Biochemist: The nanobody covers a surface of strands and helices on a plasmid stabilization protein from Flavobacterium sp.

Target: MEIIFMNSYLRALKKIKNADLILDLNKAIENVENAVTFSEILNVKKLSGFSNCYRIKVNNYRIGLVLDNNVITFVQFEHRKDIYKKFP

Starting nanobody: QVQLQESGGGLVQAGGSLRLSCAASERTYSILAMGWFRQGPGKEREFAAAIKLASGSTYYADSVKGRFTISRDNDKNTVYLQMNSLKPDDTAVYYCAAINSSRGDIITTADSYKYWGQGTQVTVSS

Computed backbone of the complex, before any changes:
Amino acid sequence: MEIIFMNSYLRALKKIKNADLILDLNKAIENVENAVTFSEILNVKKLSGFSNCYRIKVNNYRIGLVLDNNVITFVQFEHRKDIYKKFP
Amino acid sequence: QVQLQESGGGLVQAGGSLRLSCAASERTYSILAMGWFRQGPGKEREFAAAIKLASGSTYYADSVKGRFTISRDNDKNTVYLQMNSLKPDDTAVYYCAAINSSRGDIITTADSYKYWGQGTQVTVSS
Repeated sequence: MEIIFMNSYLRALKKIKNADLILDLNKAIENVENAVTFSEILNVKKLSGFSNCYRIKVNNYRIGLVLDNNVITFVQFEHRKDIYKKFP
Repeated sequence: QVQLQESGGGLVQAGGSLRLSCAASERTYSILAMGWFRQGPGKEREFAAAIKLASGSTYYADSVKGRFTISRDNDKNTVYLQMNSLKPDDTAVYYCAAINSSRGDIITTADSYKYWGQGTQVTVSS
């Protein structure tokens, strides 16, 4: 599936210093790119109360996603305790 | 900010080969695709090749298919363009570029790319 990185996601990446987290993030991105359908994406959950908003779990972090016309936009990246303060 | 540095350009005889390299200053997880664009004398900048950094999927302009091969080394944040069977028409400044999207319709379009190198000259003599 095709991906877009929003500036909010890119800004959040500046905080990453952990090599293992970087490796797991790259694996999550690869999983999304290789998926033919949205249901093939691992560690994804829909956010209740919002249309087309999802998250992917990466260790103790979460990627906030929006799905539109088979394009997946990475909107936010944050620790599980903080992700829902900023996303959706 | 992503910074891109090309290397490997030079003078080569027709039928020869060159390998271009492009090193990115940031980890590949902040960009989704890298590509090569070229501008020949008196011509517009045109797409040559691109690669999706996560999946490794490749795209080529018809004019270079079968002769050029794009590849990546994510551990070095570097992409390569192996150029074989070079022709005088391949003479151009080759630009490395990077983008934060993996959409197939935009990774071949120069105007969609956010980050650009300074370019490296490739000259193919007859």

Structural biologist: Its CDR1 and CDR2 lie mainly against the helices, and CDR3 runs along a strand. All structures and binding effects here are computed, not measured. Numbering is sequential along each chain, not by an antibody scheme.

Biochemist: Binder Ser55 hydrogen-bonds to target Glu33, and Arg103 rests on target Glu2, Ile4 and Val71. Does p.Ser55Phe/p.Arg103Gly reduce predicted affinity?

Structural biologist: Yes, greatly. No reliable complex emerges. Losing a hydroxyl and a long packing side chain could both matter.

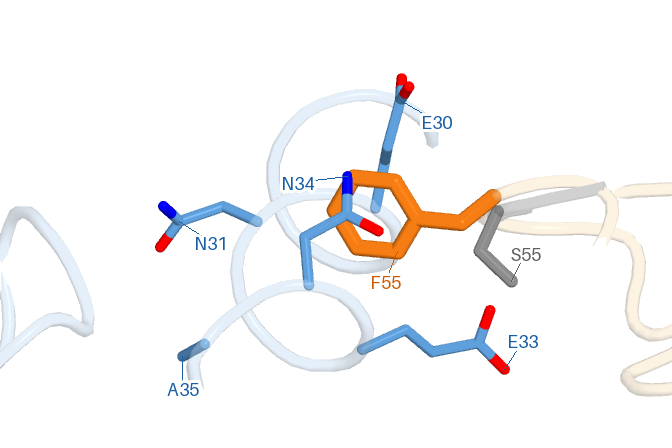
p.Ser55Phe overlaid on the earlier pose near target Glu33 and Asn34, with old side chains gray, new ones orange and target residues blue. Dashes in these pictures mark polar contacts in a single prediction; a bond that most other predictions lack is treated as absent in the text.

Biochemist: Binder Leu32 touches target Ile3 and Phe5, while Lys52 touches target Glu33. How would you categorise p.Leu32Trp/p.Lys52Arg?

Structural biologist: As strongly affinity-reducing, by prediction. The binding mode becomes uncertain. Arginine preserves the charge, so I suspect tryptophan's bulk.

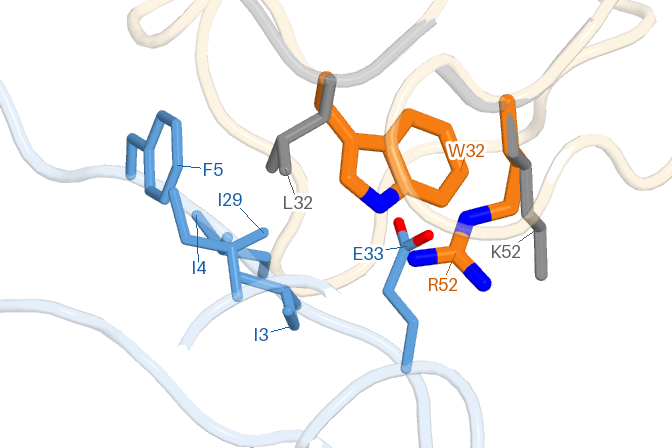
p.Leu32Trp/p.Lys52Arg overlaid on the earlier pose, with target Ile3, Phe5 and Glu33.

Biochemist: Binder Tyr29 contacts target Leu13, Ile22 and Leu25, and Ala54 contacts target Ile29, Glu30 and Glu33. Does p.Tyr29Leu/p.Ala54Phe bind more tightly?

Structural biologist: Yes, it is predicted to, and becomes the reference. Leu29 keeps the same partners, while Phe54 lies against target Asn26 and Ile29. Both plausibly suit these largely nonpolar helix faces.

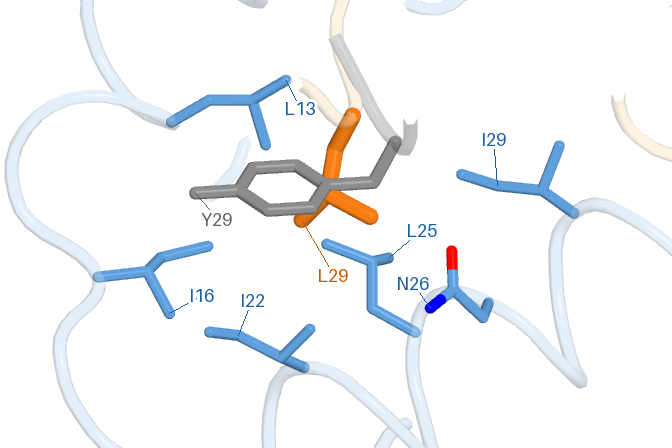
p.Tyr29Leu beside target Leu13, Ile22 and Leu25.

Biochemist: At those same binder positions 32 and 54, does p.Leu32Val/p.Phe54His leave binding intact?

Structural biologist: No, modelled binding is impaired. Val32 still reaches target Ile3 and Phe5, but His54 trades target Asn26 for Glu30 and Glu33. Its more polar ring may cover target Ile29 less favorably.

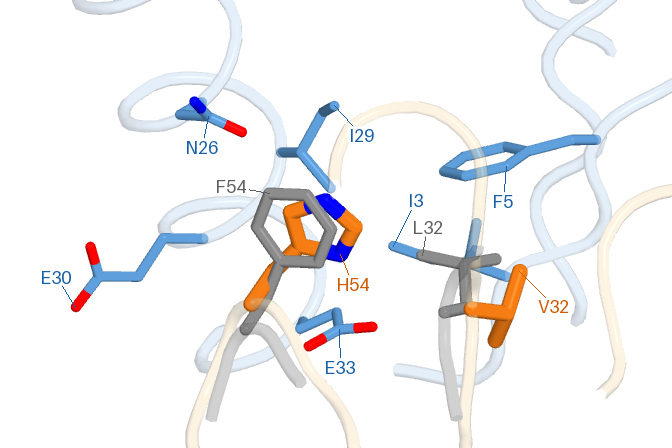
p.Leu32Val/p.Phe54His with target Phe5, Ile29 and Glu33.

Biochemist: Binder Asn100 pairs its backbone with target Phe5 and touches Leu10. Does p.Leu32Phe/p.Asn100Ile hurt or help?

Structural biologist: It hurts predicted binding badly, leaving no dependable placement. A ring at 32 may crowd the target strand, or branched isoleucine may disturb the pairing.

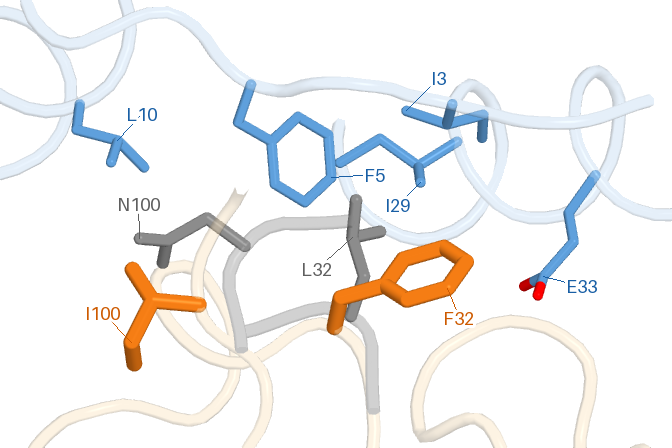
p.Leu32Phe/p.Asn100Ile near target Ile3, Phe5 and Leu10.

Biochemist: Binder Ser30 only grazes target Phe5, Leu10 and Leu13, and Leu32 still sits on the strand. Would p.Ser30Leu/p.Leu32Ala raise or lower binding?

Structural biologist: Raise it, the prediction says, so this is the new reference. Leu30 nestles against target Leu10, Leu13 and Lys14, probably filling space serine left empty. Ala32 retains both strand contacts, and binder Phe54 now reaches target Phe5.

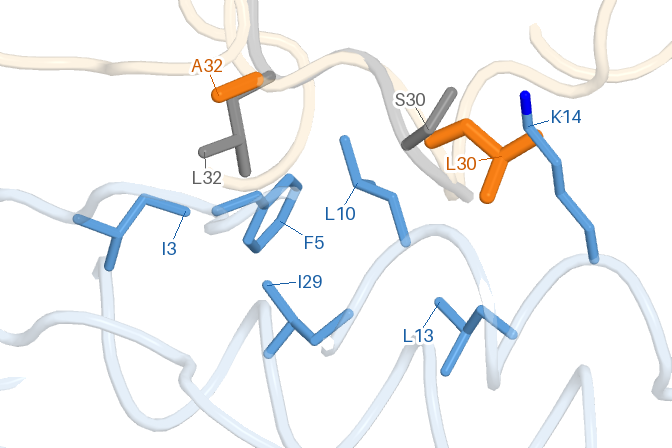
p.Ser30Leu/p.Leu32Ala with target Phe5, Leu10, Leu13 and Lys14.

Biochemist: Binder Leu29 now touches target Leu13, Ile22, Leu25 and Asn26, and Phe54 touches target Phe5, Asn26 and Ile29. Does reverting them, p.Leu29Tyr/p.Phe54Ala, reduce affinity?

Structural biologist: Yes, the computed drop is large. Tyr29 misses target Leu25, and Ala54 keeps only Ile29, suggesting that the lost nonpolar packing matters.

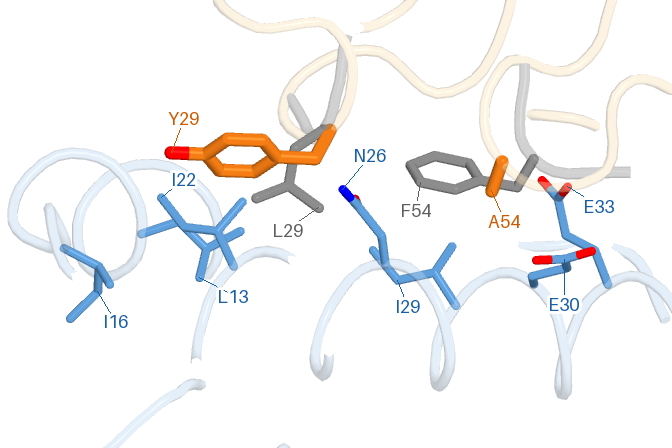
p.Leu29Tyr/p.Phe54Ala with target Leu13, Ile22 and Ile29.

Biochemist: Binder Gly104 makes a backbone hydrogen bond to target Glu2, and Ile106 has no consistent partner. Which category fits p.Gly104Arg/p.Ile106Val?

Structural biologist: Affinity-enhancing in the prediction, and it becomes the reference. Arg104 keeps that bond, with no salt bridge evident, and Val106 remains uninvolved. The contacts don't explain the gain.

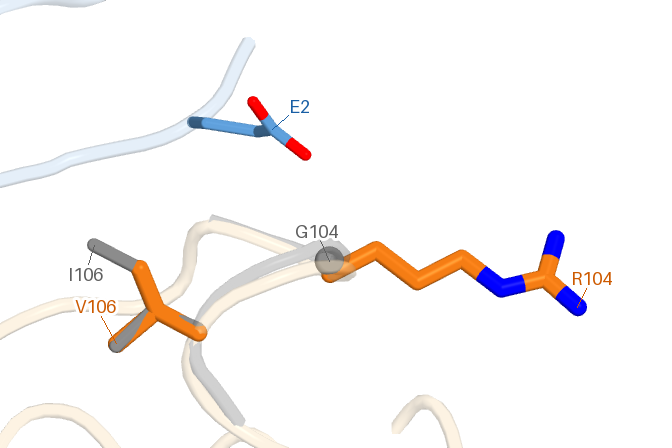
p.Gly104Arg/p.Ile106Val with target Glu2.

Biochemist: Binder Arg27 hydrogen-bonds to the backbone of target Leu13 and Ile16. Binder Ser102 bonds to target Ile3's backbone and to Glu33. Is p.Arg27Val/p.Ser102Arg a tighter binder?

Structural biologist: No, it is predicted to be far weaker, with no convincing pose. Valine's side chain cannot donate hydrogen bonds, and arginine may not fit serine's niche.

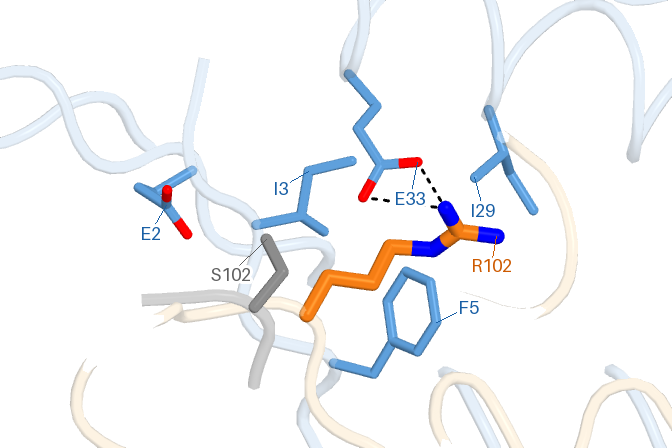
p.Ser102Arg near target Glu2, Ile3 and Glu33.

Biochemist: Binder Leu30 covers target Leu10, Leu13 and Lys14, while Arg103 retains its original partners. Does binding survive p.Leu30Val/p.Arg103Tyr intact?

Structural biologist: No, modelled binding suffers severely. Val30 reaches only target Leu10, and Tyr103 loses target Ile4. Either gap could be responsible.

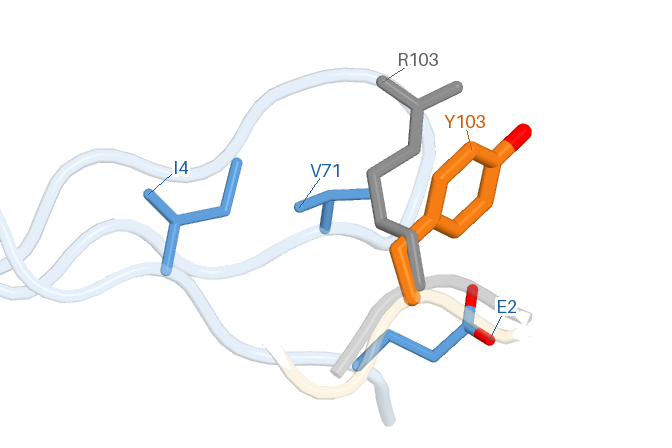
p.Arg103Tyr beside target Glu2, Ile4 and Val71.

Biochemist: Binder Lys52 and Ser55 both engage target Glu33. Does p.Lys52Tyr/p.Ser55His help or hurt?

Structural biologist: It hurts greatly, by prediction, and the pose is unresolved. Two rings replace a positive charge and a small hydroxyl, probably a poor exchange beside a carboxylate.

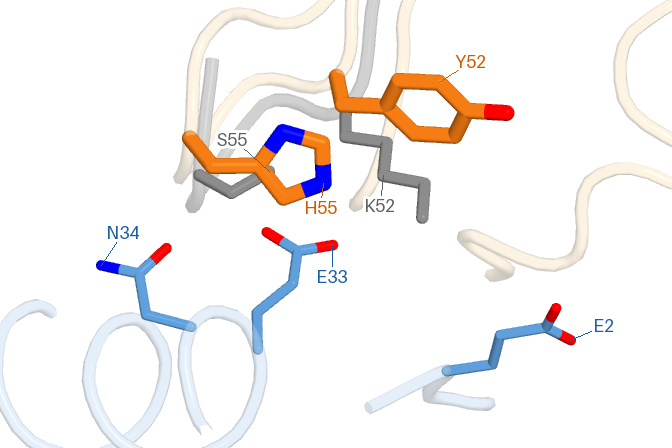
p.Lys52Tyr/p.Ser55His near target Glu33 and Asn34.

Biochemist: Binder Ala32 and Ser102 both meet the target strand at Ile3. Should p.Ala32Trp/p.Ser102Trp raise or lower binding?

Structural biologist: Lower it sharply, most likely. No trustworthy complex is predicted, perhaps because neither site has room for an indole.

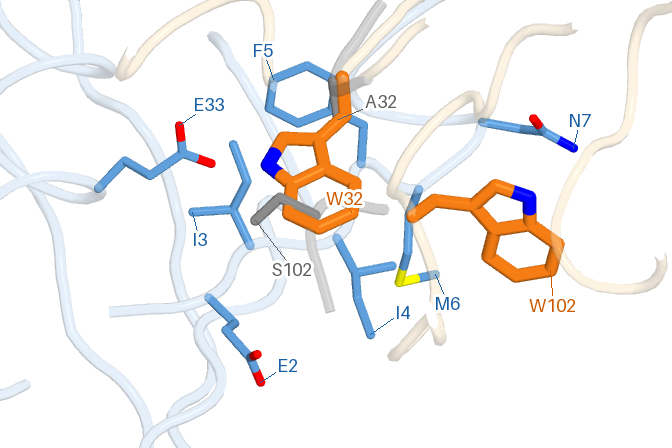
p.Ala32Trp/p.Ser102Trp overlaid on the earlier pose, with target Ile3, Phe5 and Glu33.

Biochemist: Binder Leu29 and Phe54 share target Asn26 among their contacts. Does p.Leu29Ser/p.Phe54Ala reduce affinity?

Structural biologist: Yes, predicted affinity falls. Ser29 merely brushes the target, and Ala54 touches target Ile29 and Glu30. A new salt bridge from binder Glu26 to target Lys14 may partly offset the lost packing.

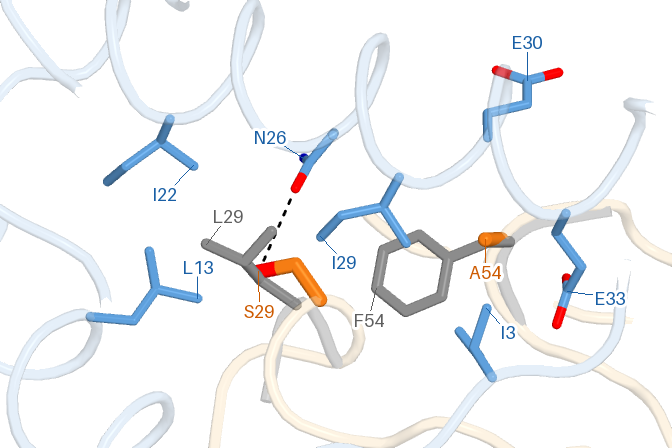
p.Leu29Ser/p.Phe54Ala with target Leu13, Asn26 and Ile29.

Biochemist: Return to binder Leu30, on target Leu10, Leu13 and Lys14, and Ser55, on target Glu33. How do you class p.Leu30Thr/p.Ser55Gln?

Structural biologist: As heavily affinity-reducing in the model. Thr30, like valine, reaches only target Leu10. Gln55 keeps the backbone bond to Glu33 but loses the side-chain one, and binder Lys52 disengages. Both sites probably contribute.

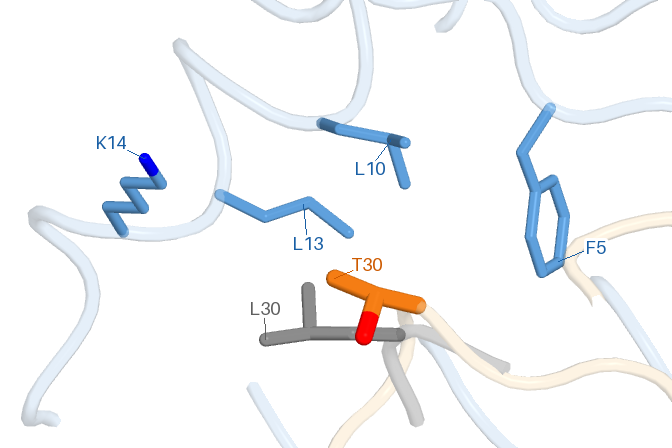
p.Leu30Thr with target Leu10, Leu13 and Lys14.

Biochemist: Binder Phe54 spans target Phe5, Asn26 and Ile29, whereas Ser101 skims target Ile3 and Ile4. Does p.Phe54Met/p.Ser101Val bind more tightly?

Structural biologist: No, computed binding is much weaker. Met54 misses target Phe5, and although Val101 contacts target Ile4, binder Arg103 leaves target Val71. The missing ring or a shifted CDR3 could account for it.

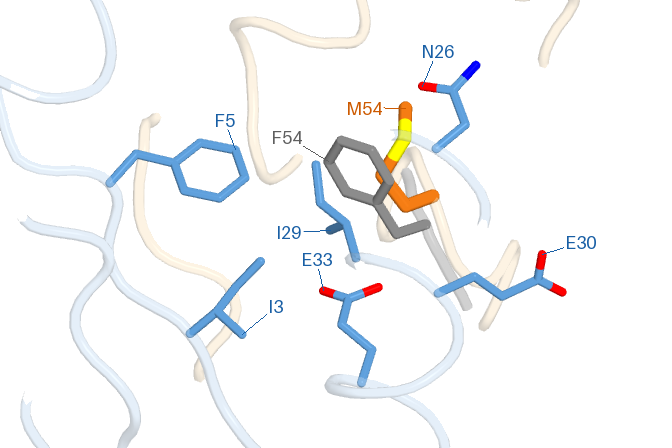
p.Phe54Met with target Phe5, Asn26 and Ile29.

Biochemist: Binder Ala32 and Phe54 both touch target Phe5. Does p.Ala32Leu/p.Phe54Ala leave binding intact?

Structural biologist: No, predicted binding is greatly impaired. Leu32 adds target Ile4, but Ala54 loses target Phe5 and Asn26. Binder Ser102 and Arg104 lose hydrogen bonds to target Glu33 and Glu2, respectively, so the damage appears to spread into CDR3.

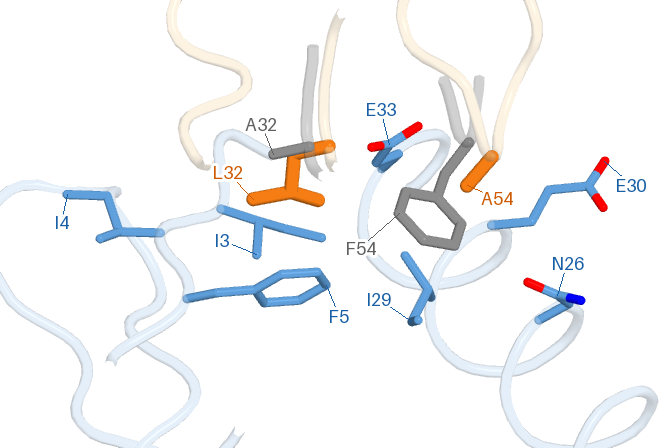
p.Ala32Leu/p.Phe54Ala with target Ile3, Ile4, Phe5 and Ile29.

Biochemist: Which design is best overall?

Structural biologist: The one carrying p.Tyr29Leu/p.Ser30Leu/p.Leu32Ala/p.Ala54Phe/p.Gly104Arg/p.Ile106Val. It is predicted to bind far better than the start, with a confidently modelled interface.

Final sequence: QVQLQESGGGLVQAGGSLRLSCAASERTLLIAAMGWFRQGPGKEREFAAAIKLFSGSTYYADSVKGRFTISRDNDKNTVYLQMNSLKPDDTAVYYCAAINSSRRDVITTADSYKYWGQGTQVTVSS

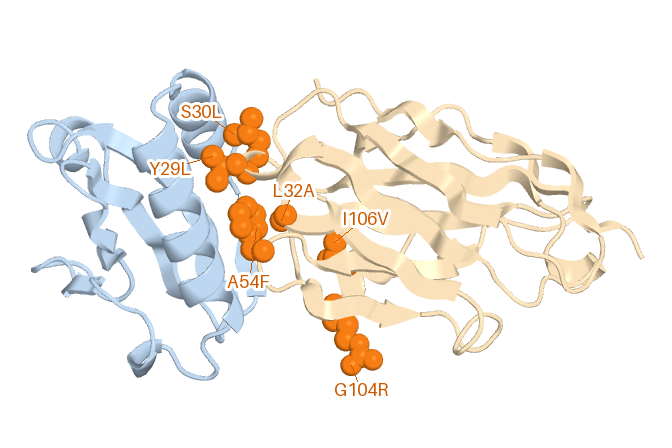
The final complex, with the target pale blue, the binder pale orange and side chains differing from the start as orange spheres.

Biochemist: What does this target want from a binder?

Structural biologist: Substitutions came in pairs, so individual roles are inferred. The predictions favor leucines at binder positions 29 and 30 against the nonpolar helix surface around target Leu13. They also favor phenylalanine at 54, bridging target Phe5 and Ile29, with a small alanine at 32.

Polar contacts frame that core. Binder Arg27 bonds to the target backbone, and Lys52, Ser55 and Ser102 gather around target Glu33. Binder Asn100 and Ser102 pair with the target strand, while Arg103 lies across target Glu2, Ile4 and Val71. Binder Arg104 and Val106 are favored together, for unclear reasons.

The predictions argue against rings at binder position 32, bulky replacements for Ser55 or Ser102, shorter side chains at 30, and giving up phenylalanine at 54.